The starting design was a 78-residue minibinder set against a restriction endonuclease from Gammaproteobacteria, or possibly one domain of that enzyme.

Target sequence: MPINGRSKGHAFERDLIKKFQDEFGECASHLRRNLEQYQTAGKADIEFNNLMIEAKRYKSGNWHKEEWWDQALTSAGDEYLPILIYKYDRQPIKFVFRLSDLMGKGYESDTATVDYETGIMLMRELLEM

Starting design: MARLRQLGLPDLPGDEPVDEVRRVPNANLLMPGVPPDALVRVRLEPGPDTVTVRATDVETGREQVIIVQRASARRAAR

The two are predicted to dock like this:
């Protein structure tokens, strides 16, 4: 019988897709199809135009792990802007951005962590439509 | 493309506290429901691992918070 550990992560990714559709409307209408394609190929990342989003969902903790951010950077490469979104039980969703994408040159190794409302606002500013 | 500088926030040196009130040209993007060019109190609060950026609309008290983590602090602090 298959181990379905990915279904917890897929559930979170589906919840995020729904939230993006609610927040961005028509711009995000294609995301459901993209997630289904990635899930079939065994990929977990959400591609939203120029954004590559890594999603992490765990039971306990209070800060993101460096390895999660490294995964986000790797998935985005040079072609996409990386975003890490993580959630622990009984805690709000958090967004992590590369600081240089927000501040420009000189901040390439730094991150900015924000709440959901600010995260959506920053996505609106970074998203290419 | 949006940037924190384009939103009128100060550069982030990381070591010195900042507490300023200034007009922020794109305040409505940072704090929904606030007019553009609003008067905003901008605070940078350095900590051992992070710098906390707080932007508060003077008229309404609406606040946005950004927690910045520098690469050296991530490796050393935890």

The structures and effects on binding described here are a prediction model's presumably sensible guesses, and none was measured.

The binder's fourth strand ran alongside a target strand, with binder I67 and Q69 making backbone hydrogen bonds to target T113 and T111. Both side chains lay against target W63, while binder I66 and V68 rested on target V114 and L99. At one end of this strand, binder R62 formed a salt bridge with target E117; past the other, binder R70 and R74 paired with target D110 and E66. The binder's first helix sat against target L102 and M103.

## Step 1: position 5

Swapping R to E at position 5 left predicted affinity about level, and the starting design stayed as the incumbent, the best design so far. In the binder's first helix, R5 had leaned on target M103 and hydrogen-bonded to its backbone. E5 only grazed target L102, so those arginine contacts seemed dispensable.

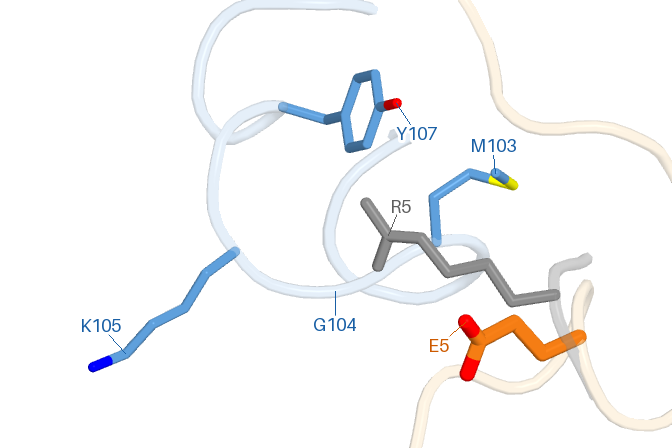
R to E at position 5, with the old side chain gray, the new one orange, and target M103, G104, K105 and Y107 blue. These views use one predicted model apiece and draw its polar contacts as dashes; the text goes by what most predictions agree on, which may be fewer bonds.

## Step 2: positions 29 and 62

Together, L to I at position 29 and R to H at position 62 were predicted to be tolerated, with no gain to carry forward. Binder loop residue 29 met target E125 as either isomer. On the fourth strand, histidine gave up the salt bridge to target E117, suggesting that this charge pair was not essential.

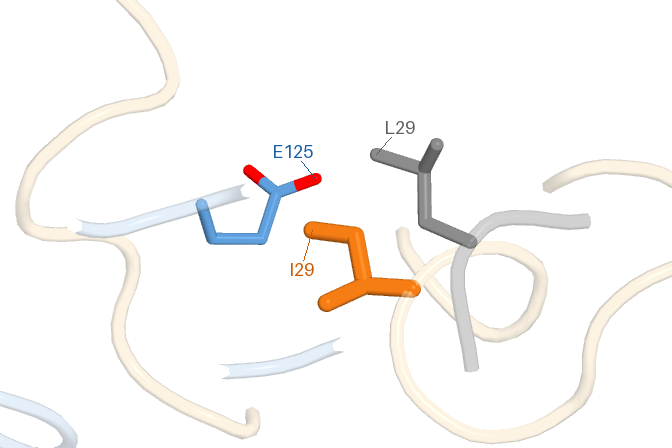
L to I at position 29, beside target E125.

## Step 3: position 2

With A to P at position 2, the design scored level with the incumbent and was set aside. Binder A2 had rested against target E125, whereas the proline merely brushed target L102. Binder M1 also left target L126, so the tip of the chain appeared to contribute little.

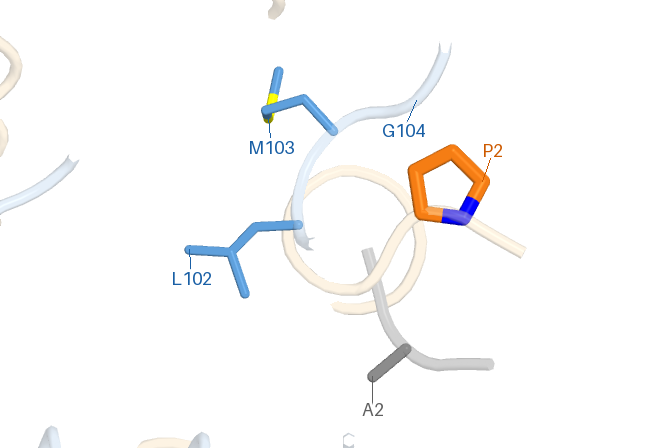
A to P at position 2, with the old binder laid onto the new pose near target L102, M103 and G104.

## Step 4: position 68

Predicted affinity fell sharply with V to D at position 68, and the swap was dropped. The valine, on the binder's pairing strand, had sat against target L99; with aspartate, the binder could not be placed reliably. A charge beside a hydrophobic side chain is costly to strip of water, and aspartate is a poor strand former, so either could have been responsible.

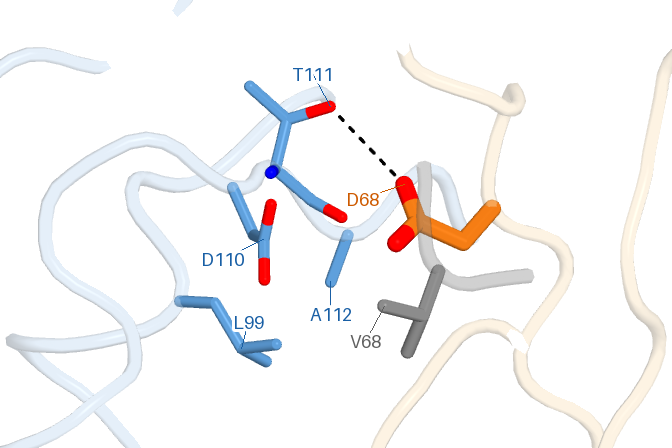
V to D at position 68, among target L99, D110, T111 and A112.

## Step 5: positions 44 and 66

The combination of L to R at position 44 and I to V at position 66 was predicted to improve binding, and both swaps entered the incumbent. Position 44, on the binder's second strand, had no lasting contact with the target before or after. Binder V66 lay on target V114 as the larger isoleucine had, while binder V68 eased away from target L99. These contacts did not explain the gain, and neither swap was tested alone.

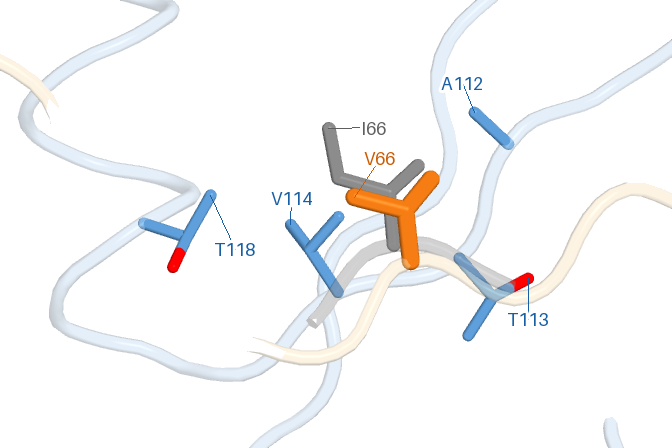
I to V at position 66, with target A112, T113, V114 and T118.

## Step 6: position 68

Changing V to I at position 68 was predicted to be tolerated but no better, so valine stayed. Both side chains made only light contact with target L99 and T111. Unlike aspartate, isoleucine is hydrophobic and branched at the beta carbon, which probably let it fill the same role in the strand.

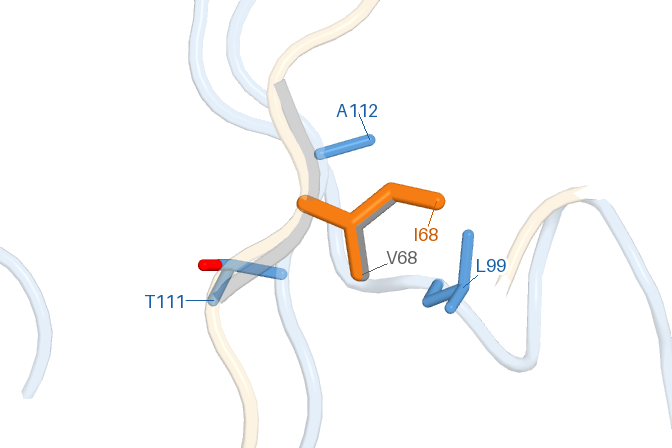
V to I at position 68, near target L99, T111 and A112.

## Step 7: positions 62 and 74

A design carrying R to E at position 62 and R to Q at position 74 scored below the incumbent and was not kept. Binder R62 had paired with target E117, and R74, in the binder's second helix, had paired with target E66 and hydrogen-bonded to the backbone of target S109. Neither replacement held on to the target. Since histidine had been tolerated at 62, the cost may have come from losing R74, from placing a negative charge near E117, or from both.

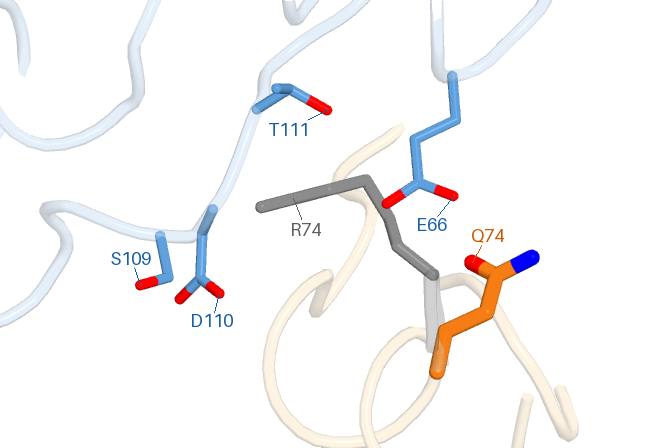
R to Q at position 74, with target E66, S109, D110 and T111.

## Step 8: positions 29 and 65

Swapping L to M at position 29 and V to L at position 65 was predicted to diminish binding, so the incumbent stood. Binder M29 settled against target E125, which the leucine had only skimmed. Binder position 65 stayed at the fringe of target T113 and V114. The contacts offered no clear cause, though leucine favors strands less than valine does.

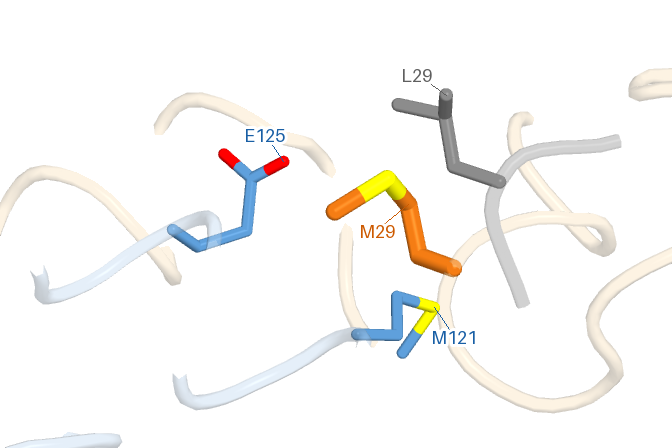
L to M at position 29, near target M121 and E125.

## Step 9: positions 1 and 65

The pair M to F at position 1 and V to P at position 65 was predicted to be severely damaging and was discarded. Binder M1 had lightly touched target L102, and V65 target T113 and V114, yet the variant had no dependable bound arrangement. Proline lacks a backbone amide hydrogen and tends to break strands, making it the likelier culprit, although its effect was not isolated.

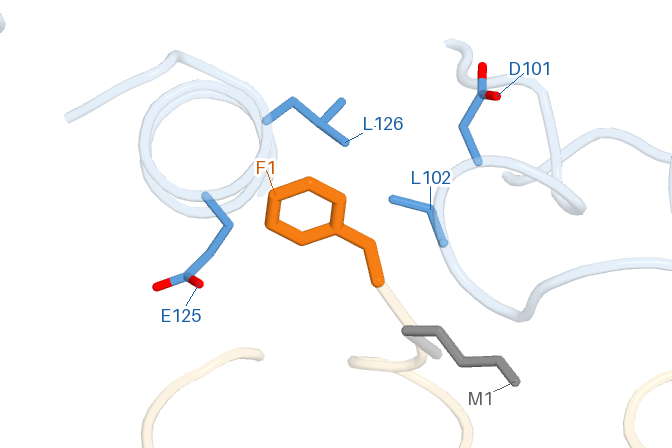
M to F at position 1, with target D101, L102, E125 and L126.

## Step 10: position 3

Predicted affinity hardly moved with R to Q at position 3, and arginine was retained. In the incumbent, this first-helix residue lay against target E125 without forming a salt bridge. Glutamine did the same, suggesting that the contact did not need a positive charge.

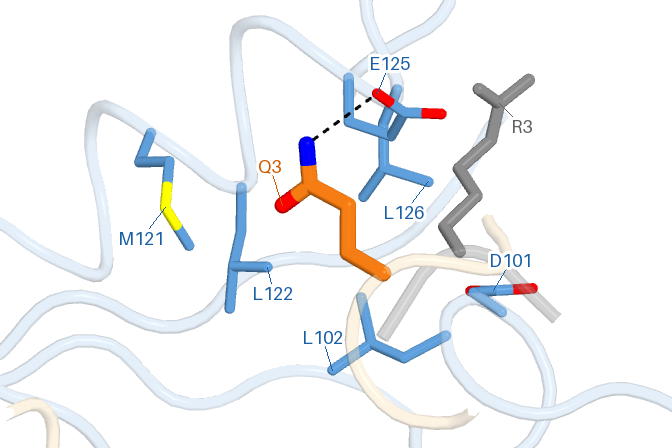
R to Q at position 3, with target residues including L102, M121 and E125.

## Step 11: positions 13 and 69

With P to F at position 13 and Q to N at position 69, the design scored far below the incumbent, which remained in place. Binder loop residue P13 had rested on target Y107; phenylalanine went to target L99 and M103 instead. Binder N69 kept the backbone bond to target T111 but, one carbon shorter than glutamine, lacked the hydrogen bond to target W63.

The binder also shifted, gaining hydrogen bonds to target T118 and D115 while its second helix lost those to target D110 and S109. Either swap could have unsettled the fit.

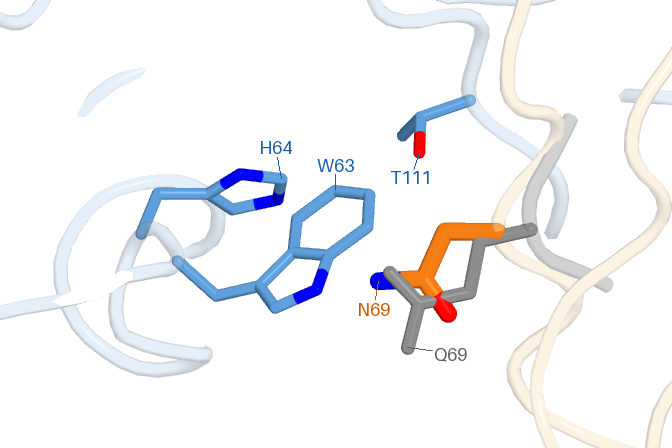
Q to N at position 69, beside target W63, H64 and T111.

## Step 12: position 4

The swap of L to Y at position 4 was predicted to be neutral and was not adopted. Leucine, in the binder's first helix, had leaned on target L102, and tyrosine leaned on neighboring M103. One hydrophobic contact apparently stood in for another.

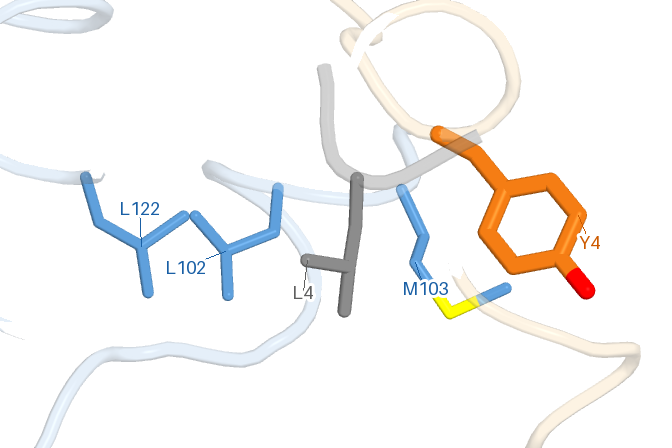
L to Y at position 4, near target L102, M103 and L122.

## Step 13: positions 68 and 71

Combining V to S at position 68 with A to M at position 71 was predicted to impair binding greatly, and neither was kept. Binder S68 hydrogen-bonded to the backbone of target T111 but removed a hydrophobic group near target L99. Binder A71 had fitted against target S109 and made a backbone hydrogen bond to target D110. Methionine lost that bond and only grazed the surface, and binder R74 lost its bond to S109. Polarity at 68 and bulk at 71 were both plausible causes.

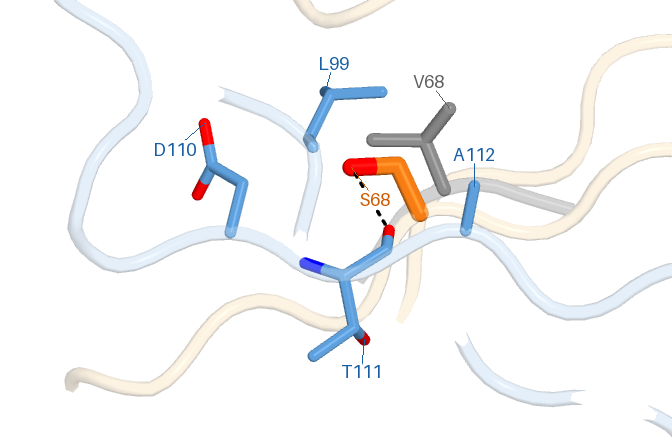
V to S at position 68, among target L99, D110, T111 and A112.

## Step 14: position 64

Predicted affinity rose with Q to M at position 64, and this design became the incumbent. The glutamine, on the binder's fourth strand, had hydrogen-bonded to target T118 at the start but by now scarcely reached it. Methionine lay against T118, its flexible, nonpolar side chain probably suiting the threonine's methyl group better than a loosely engaged amide.

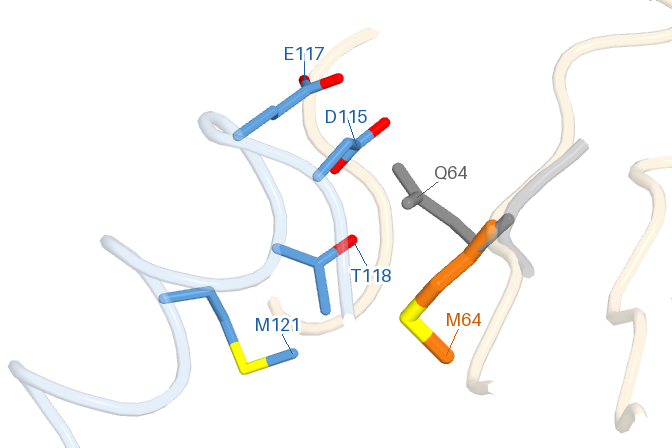
Q to M at position 64, with target D115, E117, T118 and M121.

## Step 15: positions 5, 22, 29 and 47

Four swaps came together: R to E at position 5, R to V at position 22, L to G at position 29 and G to R at position 47. The set was predicted to boost binding and was carried forward whole. Binder E5 stayed on target M103 and hydrogen-bonded to the backbone of target G104 instead of M103. Binder positions 22 and 47 had no persistent target contact, and 29 remained marginal beside target M121.

Elsewhere, binder D11 gained a salt bridge to target K105, binder R75 gained one to target E108, and binder A71 also met E108. These additions may have accounted for the gain, but no single swap could be credited, and E5 alone had been neutral in the starting design.

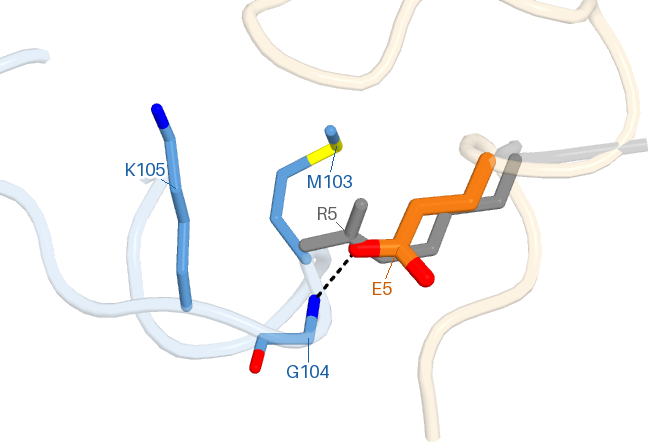
R to E at position 5, near target M103, G104 and K105.

## Step 16: positions 1, 2, 30 and 67

This step made M to H at position 1, A to N at position 2, L to W at position 30 and I to Q at position 67. Predicted affinity fell steeply, and the incumbent was retained. Binder H1 and N2 made no lasting target contact, while W30 lay more fully on target M121 than leucine had. Binder Q67 preserved both the contact with target W63 and the backbone bond to target T113.

However, binder E5 let go of target M103 and G104, and binder D11 lost target K105. Those losses, or a polar amide replacing isoleucine against the W63 ring, might have explained the drop.

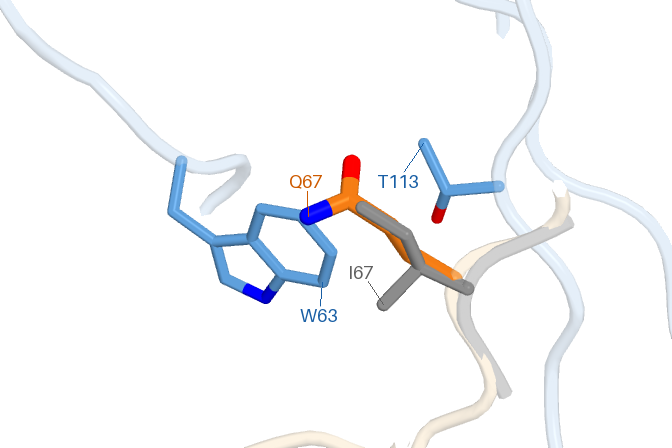
I to Q at position 67, beside target W63 and T113.

## The resulting design

The best design came from step 15. It scored far above the start, with a confidently predicted interface, and carried E5, V22, G29, R44, R47, M64 and V66.

Final design: MARLEQLGLPDLPGDEPVDEVVRVPNANGLMPGVPPDALVRVRREPRPDTVTVRATDVETGREMVVIVQRASARRAAR

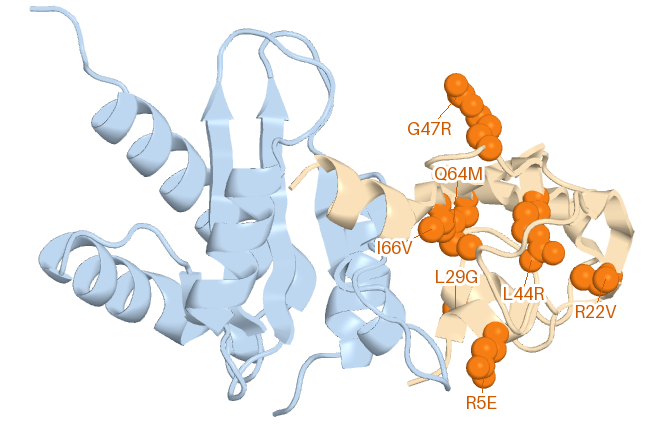
The whole final complex, with the target pale blue, the binder pale orange, and side chains that differ from the start as orange spheres.

## What this target wants

The predictions favored a binder strand paired with target T111 and T113 through the backbones of positions 69 and 67. Its preferred side chains were mostly nonpolar: methionine at 64 on target T118, valine at 66 on target A112 and V114, isoleucine at 67 on target W63, and valine or isoleucine at 68 near target L99. Glutamine at 69 added a hydrogen bond to W63.

Around that strand, the best model placed a small alanine at 71 against target E108 and S109, and binder R74, R75 and R78 against the acidic target residues E66, D70 and E108. Binder residues 4, 5 and 10 to 13 covered the target loop region from L102 to Y107, with an acidic D11 facing K105. Single swaps at binder positions 2 to 5 mattered little.

The clearest thing to avoid was aspartate at 68. The predictions also disfavored designs with proline or leucine at 65, glutamine at 67, serine at 68, asparagine at 69, methionine at 71, or both arginines removed from 62 and 74, although each of these swaps was seen only alongside others.